User: The target is a DegT/DnrJ/EryC1/StrS family aminotransferase from Pseudomonadota: AYGLPLRRALARGDRVGAAGDDFDDAIPLHRVGRWRQAVGVRALERLPAWLAESEARARNRIALLHDQVPALQVLQDSPAVPGARGTWPTLLVLMPDAASRETALRALWGAGLGVSLPFVHALPDYPRYARCIAREADEDWPNARDFARRVIAVSNSPWLPDAGFARVCDTLR

The starting design is a 63-residue minibinder: MFYELILEVLREMVEDAYREGDGSGRIEQLREKLAEVLDEDLSEEEREEIIYRIFEEGEEILD

Predicted starting complex, target first:
């Protein structure tokens, strides 16, 4: 997970952009063993209720973020796509700029409140992946780069109580 | 995060195995770590470390 390696790098004094979060070249293919299949079946039986609870929690947490920290943008389902619904494993929040993003990461980690990044860089900016992407002088990806500089993933975990999430909002204010 | 659902399921399965008398030392150790991850005094960083270890050890048992 991005959060733990990045947190360890920042604890060592590295900057966000210096943290490594590129992955190995290969993802090994595996058969799914019997125990894992049984876990999956049981989890699938619970998944509809779990998703409904996650969506409700996300709506409440997004509402609190908008109320307490109105300058932040939180990614939400598009009203232009009927029936589309997020699954909300985390809440993706855009900080005003890269500096405020770094400040937020350090503050949330210092408070023990759980935060991560979906990624540290846009894909073309990882050396490992650059070999897979055509390099043209006019290819720039400004939206992907802007998103990568400003995004954080804040918790929508049921294990973070509402008082903890209120502290997340306080920390981001 | 999906892992809270998976860990709740895993805890139940480990409890079932323990109750059925299938408890190896590894089942007992995993049972203890699954209980530890819910300690209210943990910071989120500490909790994430325990979760990481559960998945590493669970991989050995689940394979």
């Amino acid at each position: 997970a991005y959060g733990l390696p990045l947190r360890r790098a920042l604890a060592r004094g590295d900057r966000v952009g210096a943290a490594g979060d590129d992955f190995d070249d290969a993802i090994p293919l595996h058969r799914v063993g019997r125990w894992r299949q049984a876990v999956g079946v049981r989890a699938l039986e619970r998944l509809p209720a779990w998703l409904a609870e996650s969506e409700a929690r996300a709506r409440n947490r997004i509402a609190l973020l908008h109320d307490q920290v109105p300058a932040l943008q939180v990614l939400q389902d598009s009203p232009a796509v009927p029936g589309a619904r997020g699954t909300w494993p985390t809440l993706l929040v855009l900080m005003p700029d890269a500096a405020s993003r770094e400040t937020a990461l350090r503050a949330l980690w210092g408070a023990g409140l759980g935060v991560s990044l979906p990624f540290v860089h846009a894909l073309p900016d990882y050396p490992r992946y650059a070999r897979c992407i055509a390099r043209e002088a006019d290819e720039d990806w400004p939206n992907a780069r802007d998103f990568a500089r400003r995004v954080i993933a804040v918790s929508n975990s049921p294990w973070l109580p509402d008082a903890g999430f209120a502290r997340v909002c306080d920390t981001l204010r | 995060m999906f892992y809270e659902l998976i860990l709740e399921v895993l805890r139940e399965m480990v409890e079932d195995a323990y109750r059925e008398g299938d408890g190896s030392g590894r089942i007992e150790q995993l049972r203890e770590k699954l209980a530890e991850v819910l300690d209210e005094d943990l910071s989120e960083e500490e909790r994430e470390e325990i979760i990481y270890r559960i998945f590493e050890e669970g991989e050995e048992i689940l394979d």

How does it sit?

Model: Its first helix lies along the target's W35, A38, V39, A43 and W50, with binder E12 and D16 forming salt bridges to target R46 and R42. Binder E4, L7, V37 and L38 gather around target W159. The third helix meets the target near G112, while the binder's C-terminal end reaches target W35 and R36. All structures and outcomes here are computed, and none has been confirmed by experiment.

User: What does E56->A do?

Model: Binder E56, in the third helix, has no steady contact with the target. Predicted affinity is higher with the mutation, so this variant becomes the template, the design on which further mutations are made. A56 makes no steady contact either, and binder D16 loses its salt bridge to target R42, so the contacts don't explain the gain. Alanine may simply suit the helix.

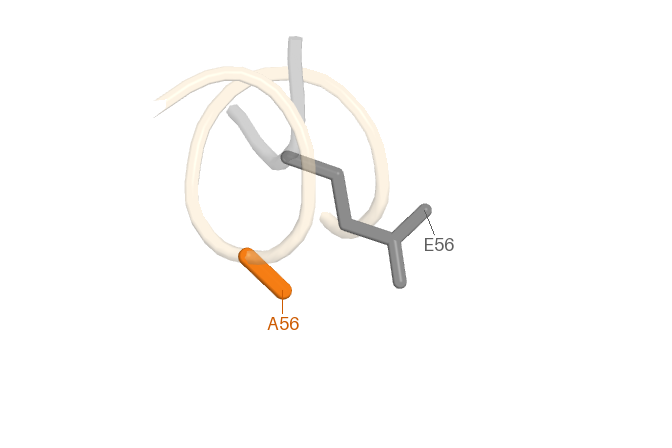
E56->A, with the old side chain gray and the new one orange; target residues, blue in these close-ups, are too distant to appear. Here and below, any dashes link polar atoms that lie close in one sampled model; the discussion ignores those that don't recur across predictions.

User: And L7->M with L62->V?

Model: Binder L7, in the first helix, rests on target W159, and L62, in the third, grazes target W35 and R36. The pair has far lower predicted affinity and is dropped. M7 still meets W159, but V62 has no steady contact, and binder F2 and L5 lose some packing. Valine may be too short here, though either mutation could be responsible.

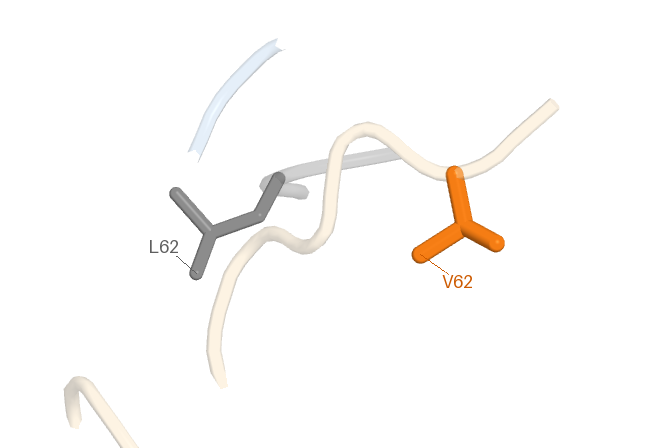
L62->V, with the old binder laid onto the new pose and no target residue near enough to draw.

User: What about E44->I?

Model: Binder E44, in the third helix, shares a backbone hydrogen bond with target G112 and lies against L113, G114 and L160. Predicted affinity is lower, and the template stands. I44 touches target G114, W159 and L160, but the hydrogen bond is gone. The new nonpolar contact may not make up for that shift along the target's loop.

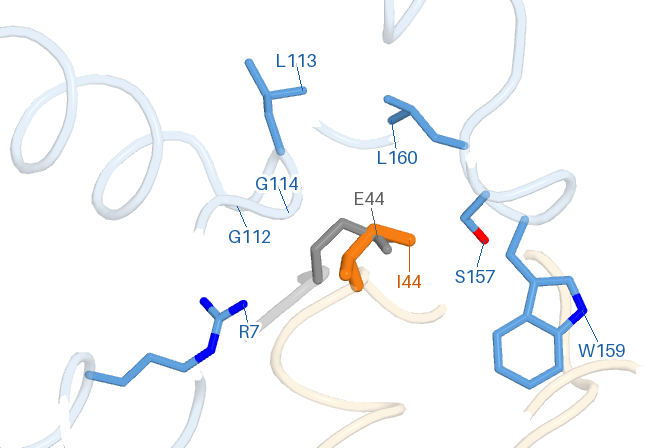
E44->I near target G112, L113, G114, W159 and L160.

User: How do M1->Y and E45->S fare together?

Model: Binder M1, at the N-terminus, brushes target P89. E45, in the third helix, contacts target W109 and G112 and hydrogen-bonds to the backbone of G114. This variant is far lower in predicted affinity and is set aside. It cannot be placed on the target with confidence, so neither new contacts nor blame can be assigned.

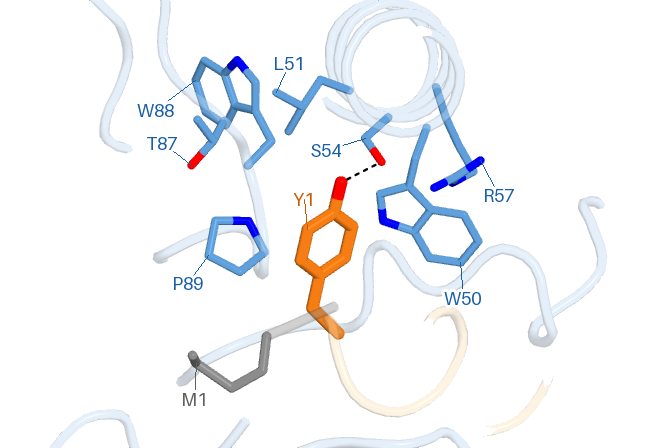
M1->Y with target W50, L51, S54 and P89.

User: What happens with E4->P and L62->F?

Model: Binder E4, early in the first helix, hydrogen-bonds to target S157 and touches W50, P158 and W159. L62 only skims target W35 and R36. Predicted affinity comes out higher, and both mutations join the template. P4 gives up the hydrogen bond but keeps the other three partners, and F62 settles against W35. Binder Y3 also gains target W159, and E12 gains a salt bridge to target R42. Proline is often tolerated in a helix's first turn, and both new rings plausibly suit their tryptophan neighbours, but the credit can't be divided.

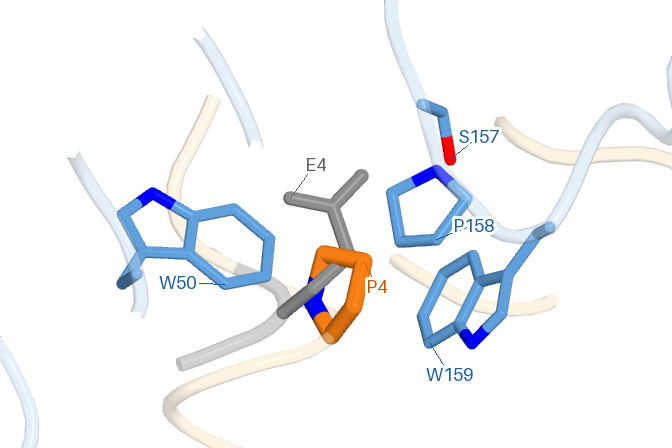
E4->P beside target W50, S157, P158 and W159.

User: What does L5->F change?

Model: Binder L5, in the first helix, sits against target R46 and W50. Phenylalanine gives lower predicted affinity, so leucine stays. F5 adds target A43 and L47, but binder E44 loses a hydrogen bond to target S157, and binder I51 leaves target W159. The larger ring may nudge the binder away from that loop.

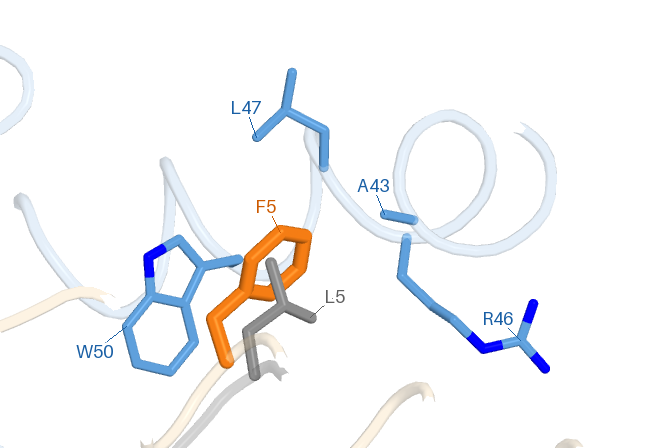
L5->F among target A43, R46, L47 and W50.

User: And L38->F with E45->Q?

Model: Binder L38, in a loop, is in faint contact with target W159, and E45 now forms a salt bridge with target R7. With both mutations, predicted affinity is lower, and neither is kept. F38 lies against W159, while Q45 touches target W109 and G112 and hydrogen-bonds to the W109 backbone. The R7 bridge disappears, as does the one from binder E12 to target R42. Those lost charge pairs may outweigh the added packing.

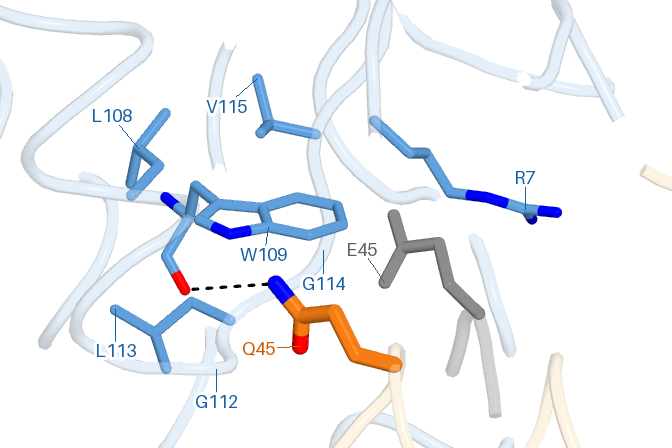
E45->Q near target R7, W109 and G112.

User: How about M13->L?

Model: Binder M13, in the first helix, nestles among target W35, A38, V39 and R42. Leucine brings higher predicted affinity and enters the template. It touches the same four residues, so the gain probably reflects fit: a less flexible nonpolar side chain can fill the patch with less loss of freedom.

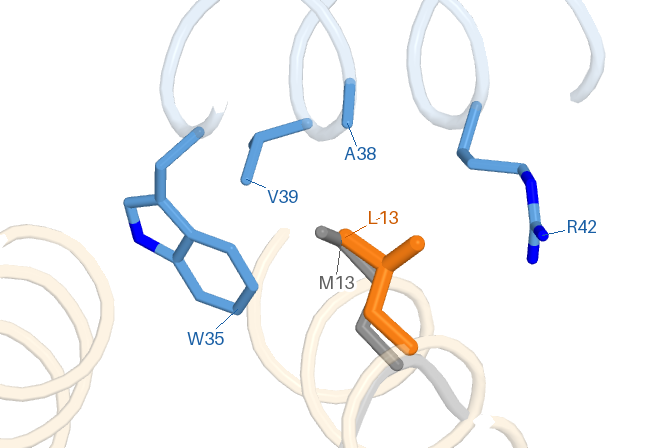
M13->L against target W35, A38, V39 and R42.

User: What comes of F55->V?

Model: Binder F55, in the third helix, covers target W35, R36 and V39, and its backbone hydrogen-bonds to W35. Predicted affinity is about the same, and the template keeps F55. V55 retains the hydrogen bond but packs only against R36, while binder I6 picks up target V39. The ring seems dispensable, perhaps because I6 partly fills in.

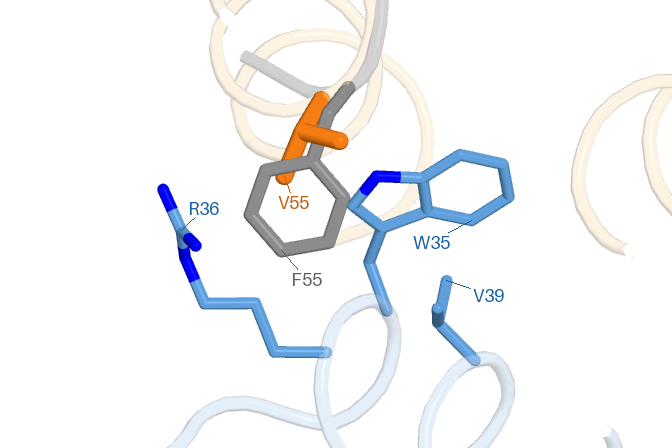
F55->V next to target W35, R36 and V39.

User: And F62->Y?

Model: Binder F62 leans on target W35. Tyrosine leaves predicted affinity lower and isn't adopted. Y62 keeps W35 and adds a backbone hydrogen bond with target R34, so the contacts offer no clear cause. The hydroxyl may be costly to shield from water here.

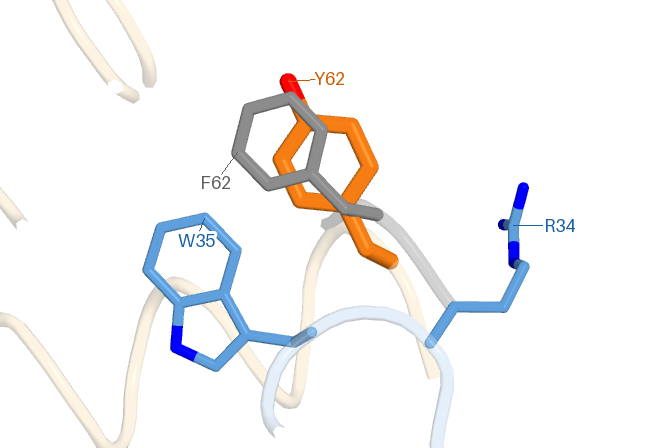
F62->Y by target R34 and W35.

User: What if F55->V comes with E59->D?

Model: Binder F55 spans target W35, R36 and V39, and E59, one turn along, touches W35 and forms a salt bridge with R36. There is little change in predicted affinity, or any in the template. Both new residues stop packing on W35, but the backbone hydrogen bond and salt bridge survive, which may be what matters.

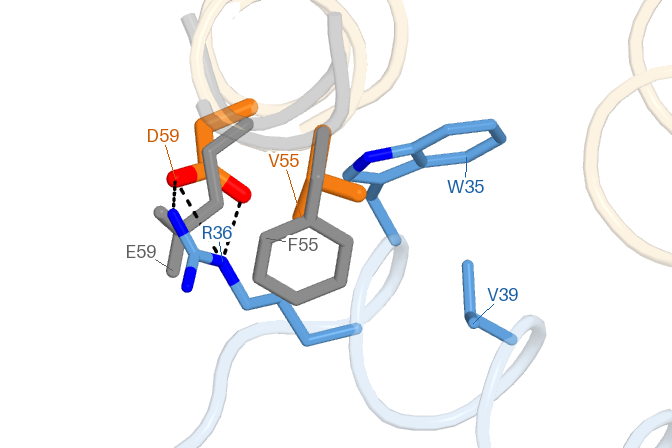
F55->V and E59->D with target W35, R36 and V39.

User: What about E44->I alongside D63->N?

Model: In this template, binder E44 hydrogen-bonds to target S157 and touches W159. The C-terminal D63 contacts target G33 and hydrogen-bonds to the backbone of R34 and W35. Predicted affinity holds about level, and the template is retained. I44 meets target W159 and L160, N63 keeps both hydrogen bonds, and binder E48 gains a salt bridge to target R7. E44->I was unfavorable earlier, so its effect seems to depend on the template or the accompanying mutation.

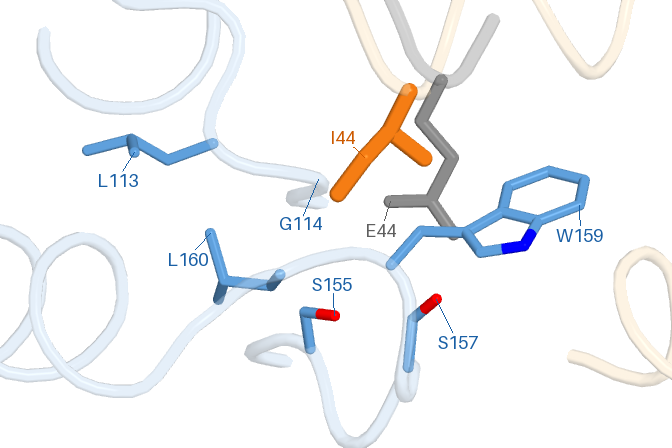
E44->I near target S157, W159 and L160.

User: What does M1->W do?

Model: Binder M1 shares a backbone hydrogen bond with target P89. Predicted affinity is essentially unchanged, so methionine remains. W1 reaches target W50, L51, S54 and P89 and hydrogen-bonds to S54, but binder F2 loses W50. One aromatic contact may merely replace another.

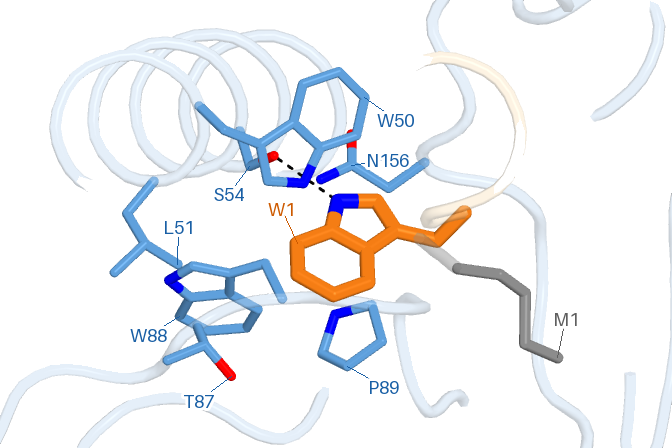
M1->W among target W50, L51, S54 and P89.

User: And L10->T?

Model: Binder L10, in the first helix, presses against target W35. This variant's predicted affinity is lower, and it is discarded. T10 still touches W35, but binder F55 loses its hydrogen bond there, and binder L38 and E44 leave target W159. A smaller, polar residue with less liking for helices probably supports this nonpolar contact less well.

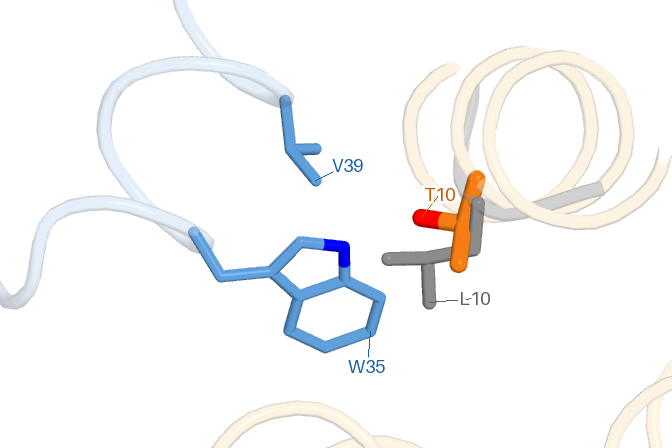
L10->T beside target W35 and V39.

User: How do L5->E and D63->E fare?

Model: Binder L5 contacts target R46 and W50, while D63 holds the backbone of target R34 and W35. Predicted affinity is far lower, and the template stays. E5 touches only W50, forming no salt bridge with R46, and E63 loses both hydrogen bonds. Binder Y3 and E44 also leave target W159. A charge against tryptophan and an overlong terminal side chain could both hurt, but they aren't tested separately.

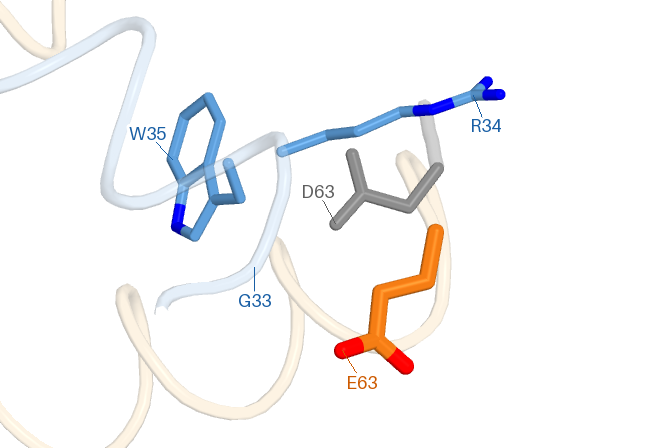
D63->E near target G33, R34 and W35.

User: What about F55->Y?

Model: Binder F55 lies across target W35, R36 and V39. Tyrosine makes no real difference to predicted affinity and isn't carried forward. It keeps those contacts and adds a hydrogen bond to R36, which may gain little in competition with water. As valine also suggests, this position is tolerant.

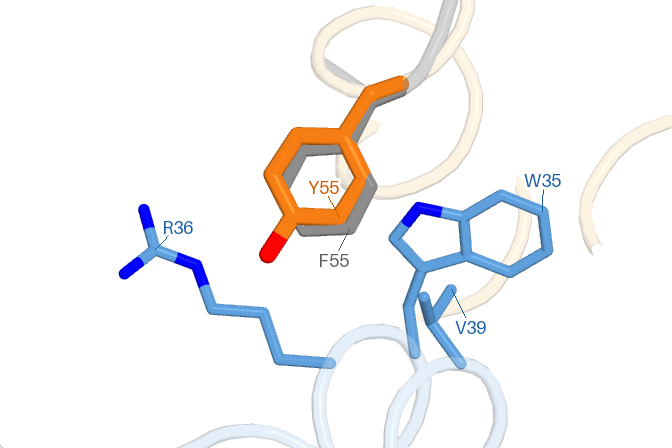
F55->Y against target W35, R36 and V39.

User: And P4->E with D16->E?

Model: Binder P4 touches target W50, P158 and W159, and D16, in the first helix, forms a salt bridge with target R42. Together the mutations give lower predicted affinity, so neither is kept. E4 regains its hydrogen bond to target S157 and E16 keeps the bridge, but binder L13 loses R42, and binder E44 and I51 lose target W159. This fits a preference for proline at position 4, though D16->E may contribute.

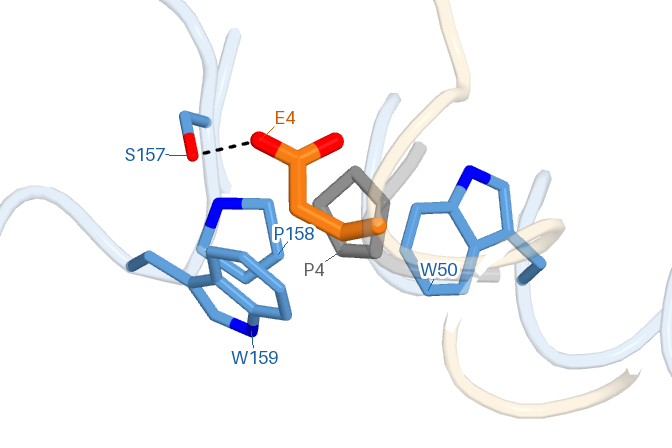
P4->E beside target W50, S157, P158 and W159.

User: Which design is best overall?

Model: The one carrying E4->P, M13->L, E56->A and L62->F, with far higher predicted affinity than the start and a confidently modelled interface: MFYPLILEVLRELVEDAYREGDGSGRIEQLREKLAEVLDEDLSEEEREEIIYRIFAEGEEIFD

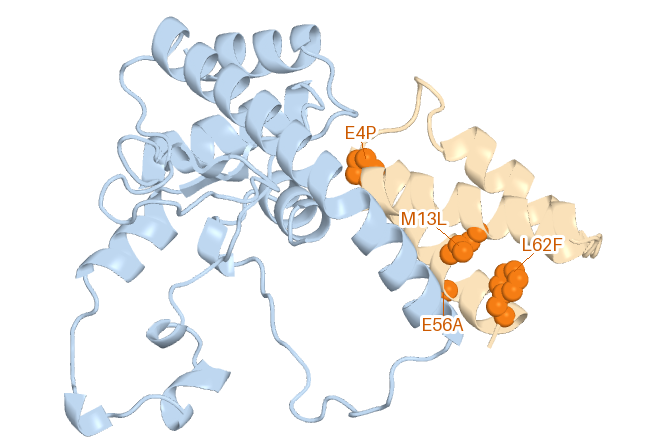
The final complex, with the target pale blue, the binder pale orange and side chains that differ from the start as orange spheres.

User: So what does this target want from a binder?

Model: The predictions favor nonpolar cover for three target tryptophans. W35 takes binder L10, L13 and F62, W50 takes binder F2, P4 and L5, and W159 is surrounded by binder Y3, P4, L7, L38 and I51. Leucine is the best of the residues tried at binder positions 5, 10 and 13, while P4 and F62 are favored as a pair.

Around that core, the predictions favor acids facing the target's arginines: binder E12 and D16 at R42, E12 also at R46, and E59 or D59 at R36. Binder position 63 appears to suit aspartate or asparagine, which hydrogen-bond to the target's backbone at R34 and W35. Position 55 accepts several side chains, and alanine is favored over glutamate at 56, away from the interface.

They argue against phenylalanine at binder position 5, threonine at 10 and tyrosine at 62. Glutamate at 5 or 63 and valine at 62 are also suspect, though seen only in paired mutations. Extra contacts alone don't ensure higher predicted affinity, especially when they come at the cost of packing on target W159.